The target is coiled-coil domain-containing protein 87 from Hydra vulgaris.

Target sequence: MNEEQTKYISYLKEKKLELKNKHQQFQPGHWNPFCIFIDGLEQEKSLNDLLNVEAEHLNDKALISKLQDRLEQIWDSLKMSFQHRVAMTLKYYSVDIKIISEVVEAWEAVAELIVKRENVLLEIFAFEQLASDPGRFFEKGFQGSSEARMNEAKIRAKQNKDIVRLEKKICKLIQYIKQRFHDHVFYKDVNYQFKMKTDRLEMLNWLRIEKNTIINS

Starting minibinder sequence: MSEETKERIRSLRNRVAAARITLAYLDRLRKKAESEEQRELAEEKMEMVGELGMAAALELQEILEREAS

In silico complex, binder last:
Amino acid sequence: MNEEQTKYISYLKEKKLELKNKHQQFQPGHWNPFCIFIDGLEQEKSLNDLLNVEAEHLNDKALISKLQDRLEQIWDSLKMSFQHRVAMTLKYYSVDIKIISEVVEAWEAVAELIVKRENVLLEIFAFEQLASDPGRFFEKGFQGSSEARMNEAKIRAKQNKDIVRLEKKICKLIQYIKQRFHDHVFYKDVNYQFKMKTDRLEMLNWLRIEKNTIINS
Amino acid sequence: MSEETKERIRSLRNRVAAARITLAYLDRLRKKAESEEQRELAEEKMEMVGELGMAAALELQEILEREAS
Repeated sequence: MNEEQTKYISYLKEKKLELKNKHQQFQPGHWNPFCIFIDGLEQEKSLNDLLNVEAEHLNDKALISKLQDRLEQIWDSLKMSFQHRVAMTLKYYSVDIKIISEVVEAWEAVAELIVKRENVLLEIFAFEQLASDPGRFFEKGFQGSSEARMNEAKIRAKQNKDIVRLEKKICKLIQYIKQRFHDHVFYKDVNYQFKMKTDRLEMLNWLRIEKNTIINS
Repeated sequence: MSEETKERIRSLRNRVAAARITLAYLDRLRKKAESEEQRELAEEKMEMVGELGMAAALELQEILEREAS
């Protein structure tokens, strides 16, 4: 290893430490642009140690284009920022095409489940807005609070069953991605394990604010 | 040709091929950029990957020329 390469490697190591310290200053659970430098540096090292890839497989332009199309659909579904998409490209697309296919399959699976969970959250929020409206019980033709409460309990039980089932599947895939690819799953650049832990508290807080607005109007 | 040299040639070919694929994907992102800042980020990373690929290609060329003589 020549002196110039040694100096470059030392520079990269110092920059990585500096960026890691800056990363810790950002909002918890949020992806930030400093992750690009950290991931890119480690990706460079692993190419030499992990893979034995034939040039023929890497030159299949149609296969490469199709894998990129699938990855872009994943990014769109997860609403990933441009900076995050660049970082993921640097991390994964410099490796074996077989490994890239495994990455795309794992991320497609988790993205599909995350989109479903986000839709269930929207349904829960919309339901709780209606159920939290005290004026509903005074509407003419309303059959009674006892029947309404029983129907609401059934809906909540189904929604809870659905979201718990989705969360279990998502957690398994997140753990697989962490162990297999040393990566984390994000939605709108928020770490999804973190988001799953905080969603109910944030929804309850939002509904409390909205209820106070209705009462005071 | 030694087994160490064969392994080094294979490693260098893999690095050149990986750089080309990474550049192709970064180029797709660059073309879809919605701002100057996004385009500049993609171009910066393309330059970095291109330099790494070129270094590997030059070393590979040197080894192949040496083994041919």

All structures and binding effects here are model predictions, so experiments might show something different.

## Trial 1: M54D

What does M54D do to the starting design, our first baseline, where Met54 on binder helix 2 has no steady contact with the target?

Predicted affinity stays about the same, and the baseline stands. Asp54 finds no steady partner either, which probably explains why the added charge matters so little.

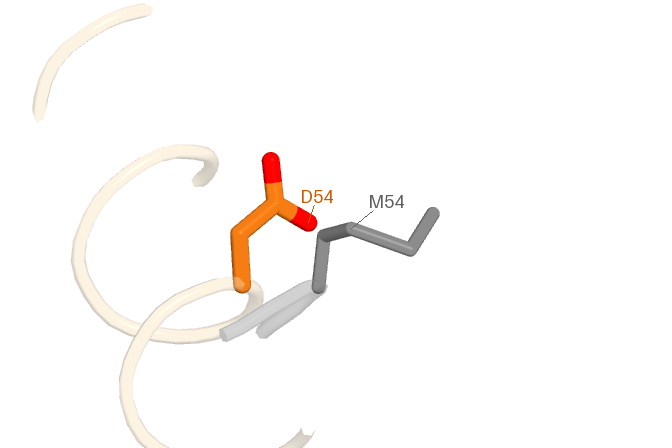
M54D, with the old side chain gray and the new one orange; target residues, blue in close-ups, are too distant to be drawn here. These views use one predicted model apiece and draw its polar contacts as dashes; the discussion ignores those that don't recur across predictions.

## Trial 2: R28Q

Arg28 on binder helix 1 rests against the target's Gln68 and forms salt bridges with its Asp69 and Glu72. How does R28Q fare?

It is expected to reduce affinity, so Arg28 stays. Gln28 only grazes Gln68. Glutamine is polar but shorter and uncharged, and the lost salt bridges are the likely cost.

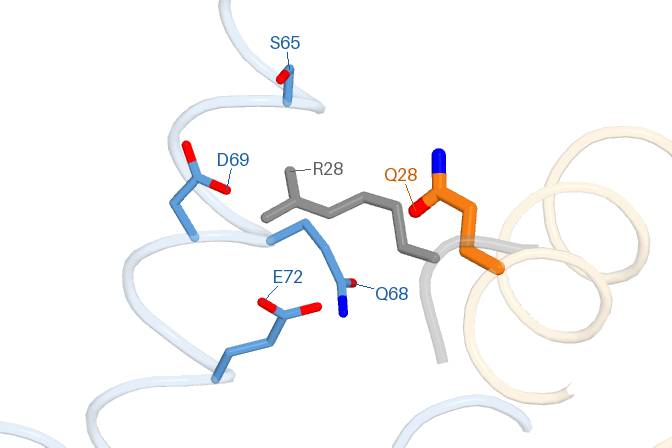
R28Q beside target residues Ser65, Gln68, Asp69 and Glu72.

## Trial 3: R28L

What if R28L replaces the same salt-bridging arginine with a hydrophobic side chain?

This mutation is expected to hurt badly and is set aside. Leu28 hardly reaches the target's Gln68. As the binder shifts, its Thr22 meets target Leu90, while its Leu41 loses target Val86. Leucine offers neither charge nor hydrogen bonds to this polar patch, which may be why it costs more than glutamine.

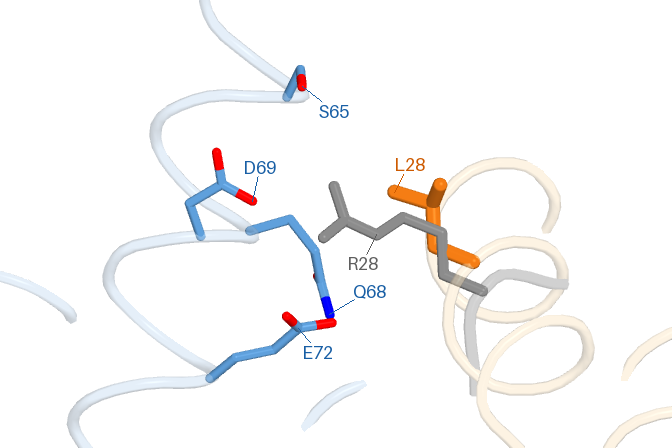
R28L with the target's Ser65, Gln68, Asp69 and Glu72.

## Trial 4: L41F

Leu41 on binder helix 2 lies against the target's Gln83 and Val86. What comes of placing an aromatic ring there with L41F?

Little change in affinity is expected, and the baseline keeps leucine. Phe41 holds both contacts and also reaches target Pro33. There seems to be room for the ring, but little reward for it.

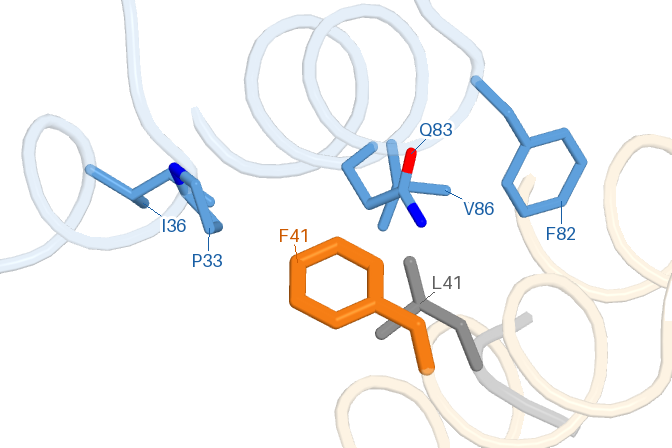
L41F among target residues Pro33, Ile36, Phe82, Gln83 and Val86.

## Trial 5: L26Q

How does the design respond to L26Q, at a helix 1 position where the binder's leucine touches target Thr89?

A large reduction in affinity is expected, so Leu26 remains. The variant cannot be placed on the target with confidence, leaving its contacts unknown. One plausible reason is that a polar amide is costly to bury where leucine sat.

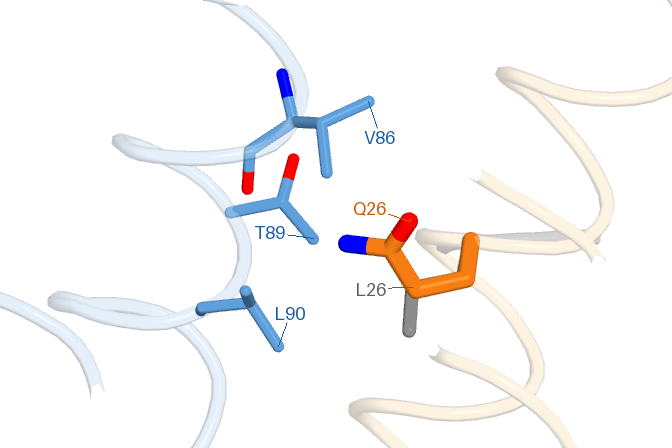
L26Q, with the variant laid onto the baseline's pose, near target Val86, Thr89 and Leu90.

## Trial 6: K32E

Lys32 on binder helix 1 makes a salt bridge with target Glu72. What happens when K32E reverses its charge?

The reversal is expected to hurt and is not kept. Glu32 sits close to Glu72, so an attraction has probably turned into repulsion between two negative charges.

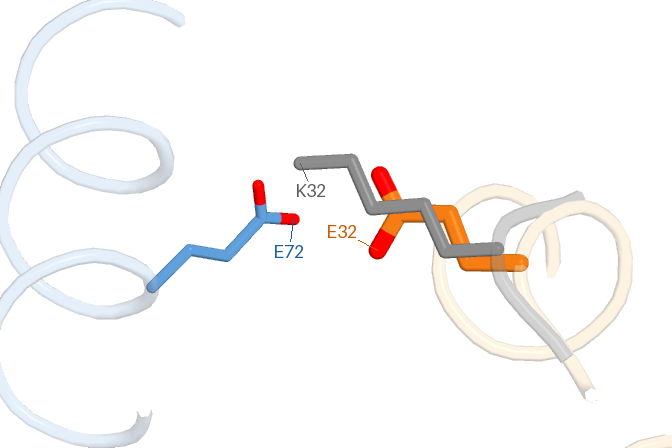
K32E next to the target's Glu72.

## Trial 7: L29E

What is the effect of L29E, given that Leu29 on binder helix 1 nestles among the target's Trp75, Phe82, Arg85 and Val86?

It is expected to reduce affinity sharply, and the baseline is unchanged. No reliable binding pose emerges for the variant. The leucine's surroundings are mostly hydrophobic, so stripping water from a glutamate to bury it there probably costs more than Arg85 could repay.

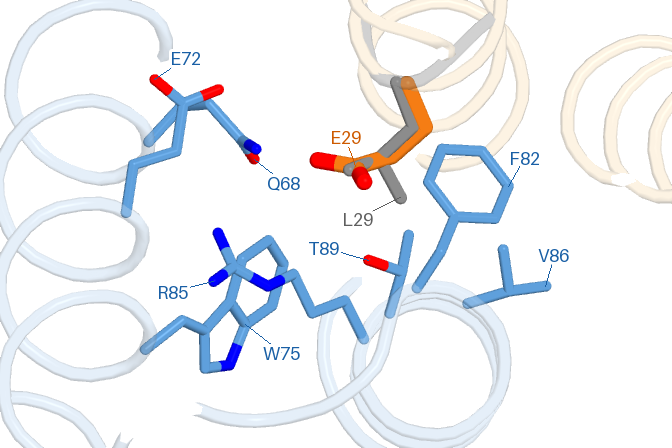
L29E, overlaid on the baseline's pose, with target residues including Trp75, Phe82, Arg85 and Val86.

## Trial 8: Y25I

Tyr25 on binder helix 1 leans on the target's Gln68 and Thr89. Where does Y25I lead?

This mutation is expected to enhance affinity, and the variant becomes the baseline. Ile25 keeps the contact with Thr89 and meets target Leu71 and Tyr93. In the shifted pose, binder Ile21 reaches target Ile97, and the backbone of binder Ala24 forms a hydrogen bond with Gln68. The compact, branched side chain may let the helix settle against more hydrophobic surface.

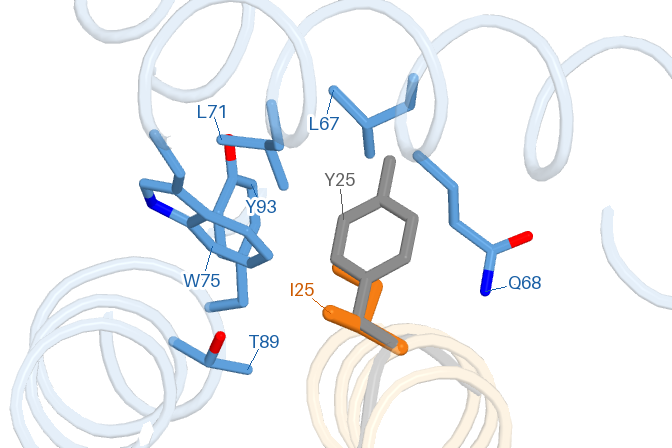
Y25I, with the old binder laid onto the new pose, near target Gln68, Leu71, Thr89 and Tyr93.

## Trial 9: R28E

Binder Arg28 now has a hydrogen bond to target Gln68 as well as its salt bridges to Asp69 and Glu72. What does R28E do in this setting?

It is expected to hurt, so arginine is retained. The binder adopts a different pose, with Glu28 only brushing Gln68. As with glutamine and leucine, the likely problem is the loss of a positive charge facing the two acidic residues, and glutamate may add repulsion.

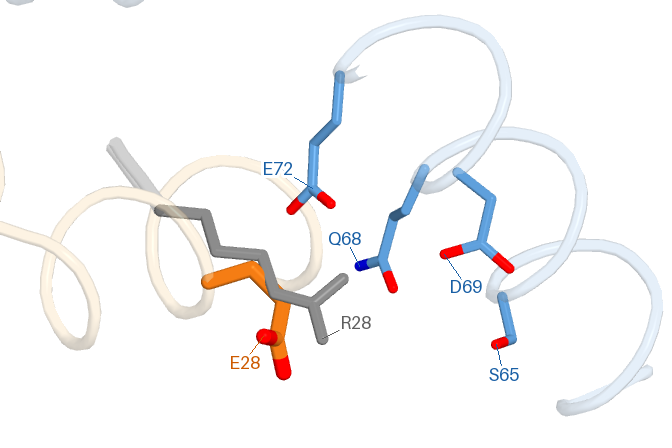
R28E alongside target residues Ser65, Gln68, Asp69 and Glu72.

## Trial 10: V49A

Val49 on binder helix 2 makes only a glancing contact with target Leu90. Does trimming it with V49A matter?

The trim is expected to reduce affinity and is dropped. Ala49 has no steady target contact, although the shifted binder gains a salt bridge from its Arg10 to target Glu54. These contacts do not readily explain the result; valine may help support the binder's own packing.

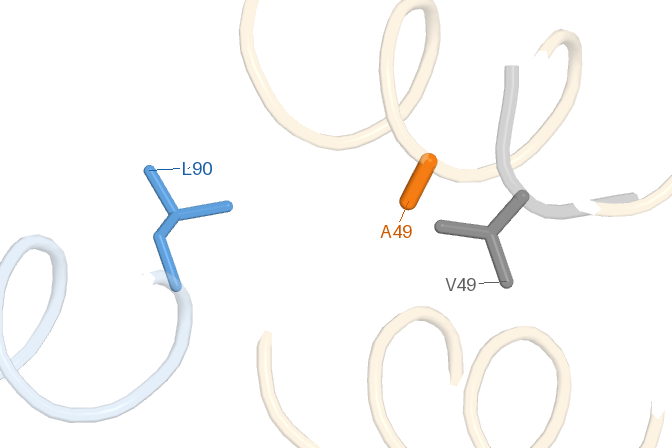
V49A near the target's Leu90.

## Trial 11: A18M

Ala18 on binder helix 1 lightly touches the target's Tyr93 and Ile97. What follows when A18M lengthens the side chain?

The mutation is expected to help, and it joins Y25I in the baseline. Met18 fits against target Tyr93, Ile97 and Ile100, apparently filling hydrophobic space that alanine leaves open. The pose also adjusts so that binder Asn14 forms a hydrogen bond with the backbone of target Val95, and binder Leu58 meets target Leu19.

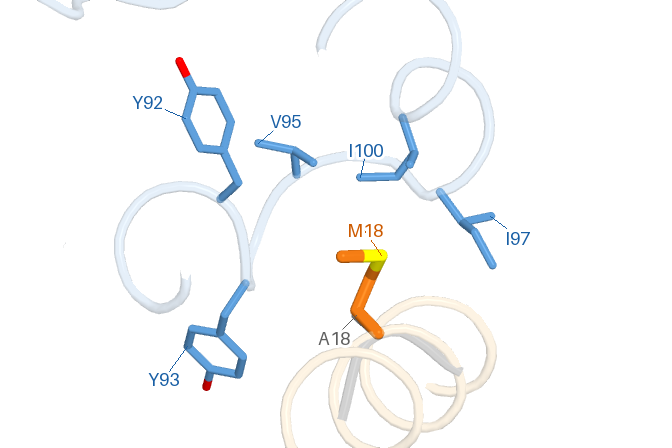
A18M, with the old binder laid onto the new pose, among target Tyr92, Tyr93, Val95, Ile97 and Ile100.

## Trial 12: I21H

How about I21H, which puts histidine where Ile21 on binder helix 1 contacts target Ile97?

It is expected to reduce affinity greatly, so Ile21 stays. His21 lies against target Ile64 and Tyr93 instead. Binder Ile25 and Ala55 pick up target Gln68 and Tyr8, respectively, but the binder loses the links from its Asn14 to Val95, Met18 to Ile100 and Leu58 to Leu19. The flat, polar ring seems to disturb the arrangement that came with A18M.

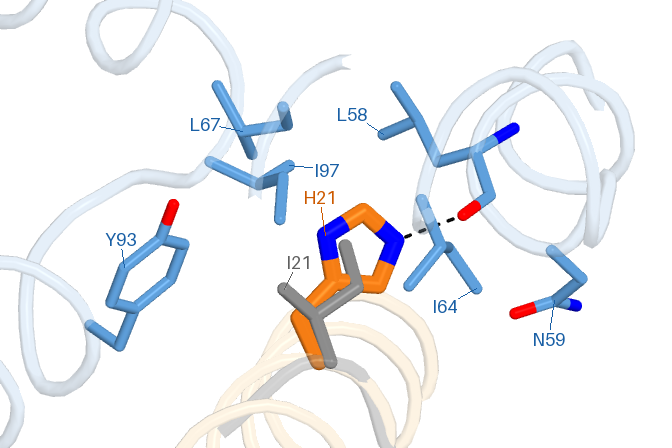
I21H, with the old binder overlaid on the new pose, near target residues including Ile64, Tyr93 and Ile97.

## Trial 13: L41K

Binder Leu41 still sits against the target's Gln83 and Val86. What if L41K introduces a positive charge?

The predicted effect on affinity is negligible, and the baseline holds. Lys41 makes no lasting contact with the target. Together with L41F, this suggests that packing at this position contributes little.

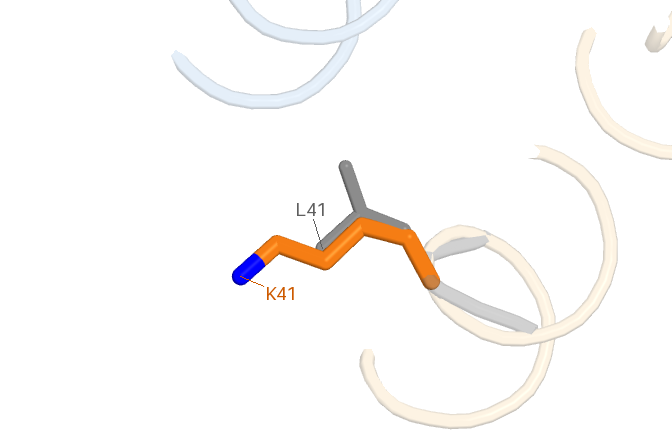
L41K, with the old binder laid onto the new pose and no target residue near enough to draw.

## Trial 14: Q38E

Gln38 on binder helix 2 rests on target Phe82. How does Q38E compare?

It is expected neither to help nor to hurt, so glutamine remains. Glu38 keeps the contact with Phe82, probably because the two side chains are similar in shape and the charged tip can stay in water.

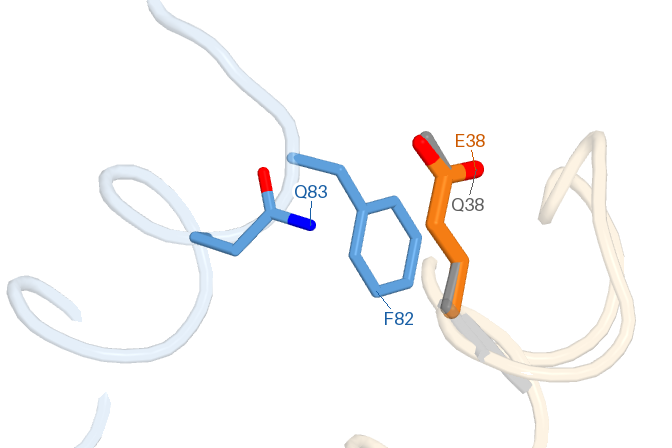
Q38E, with the old binder laid onto the new pose, beside target Phe82 and Gln83.

## Trial 15: M54Y

In the current baseline, binder Met54 touches the target's Lys15 and Leu19. What does M54Y change?

Expected affinity is much the same, and the mutation is not carried forward. Tyr54 keeps Leu19 and exchanges Lys15 for target Phe37, which looks like a roughly even trade.

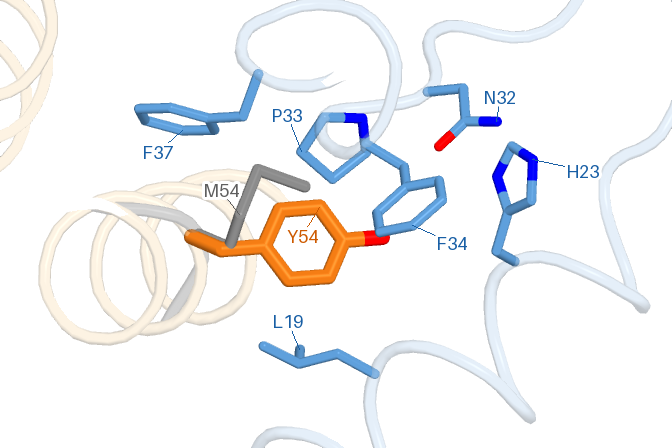
M54Y, with the old binder overlaid on the new pose, near target residues including Leu19, His23 and Phe37.

## Trial 16: Q38Y

What happens when Q38Y replaces binder Gln38, the neighbor of target Phe82, with an aromatic residue?

No clear change in affinity is predicted, so the baseline stands. Tyr38 contacts target Phe82 and Gln83, and binder Leu41 also reaches Phe82, but binder Leu58 loses target Leu19. The gains and the loss may cancel, or the position may simply be tolerant, as Q38E also suggests.

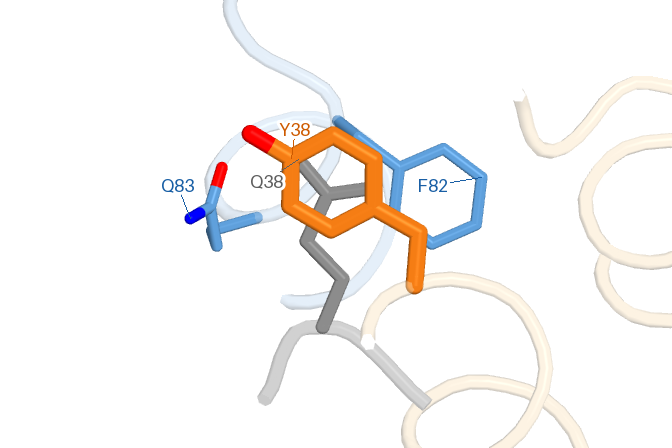
Q38Y with the target's Phe82 and Gln83.

## The best design

The best design overall carries Y25I/A18M, and together these mutations are expected to enhance affinity greatly over the start.

Final sequence: MSEETKERIRSLRNRVAMARITLAILDRLRKKAESEEQRELAEEKMEMVGELGMAAALELQEILEREAS

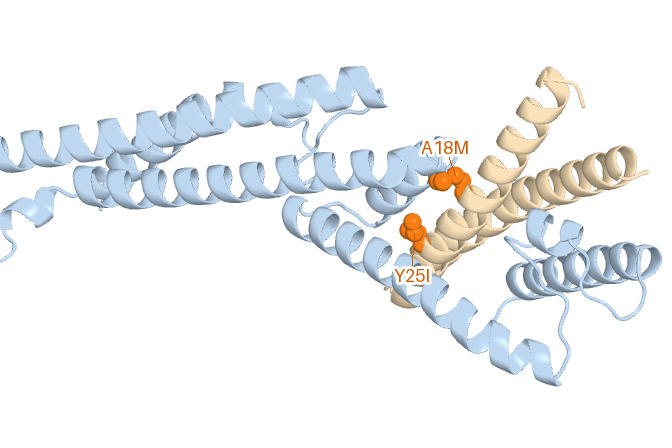
The whole final complex, with the target pale blue, the binder pale orange and the Y25I/A18M side chains as orange spheres.

## What does this target want from a binder?

The predictions favor a hydrophobic face along binder helix 1. Met18 and Ile21 cover the region around target Ile97, Ile25 reaches target Leu71 and Thr89, Leu26 also meets Thr89, and Leu29 sits by target Trp75 and Phe82. Long methionine is preferred to alanine at 18, and compact isoleucine to tyrosine at 25. Beside this face, the predictions favor positive charge, with binder Arg28 pairing with target Asp69 and Glu72, and binder Lys32 with Glu72.

Binder helix 2 is more forgiving: the mutations tried at 38, 41 and 54 leave predicted affinity about level, though valine is favored over alanine at 49. On these predictions, the changes to avoid are polar or charged side chains at binder positions 21, 26 and 29, removal of the positive charge at 28, and an acidic residue at 32.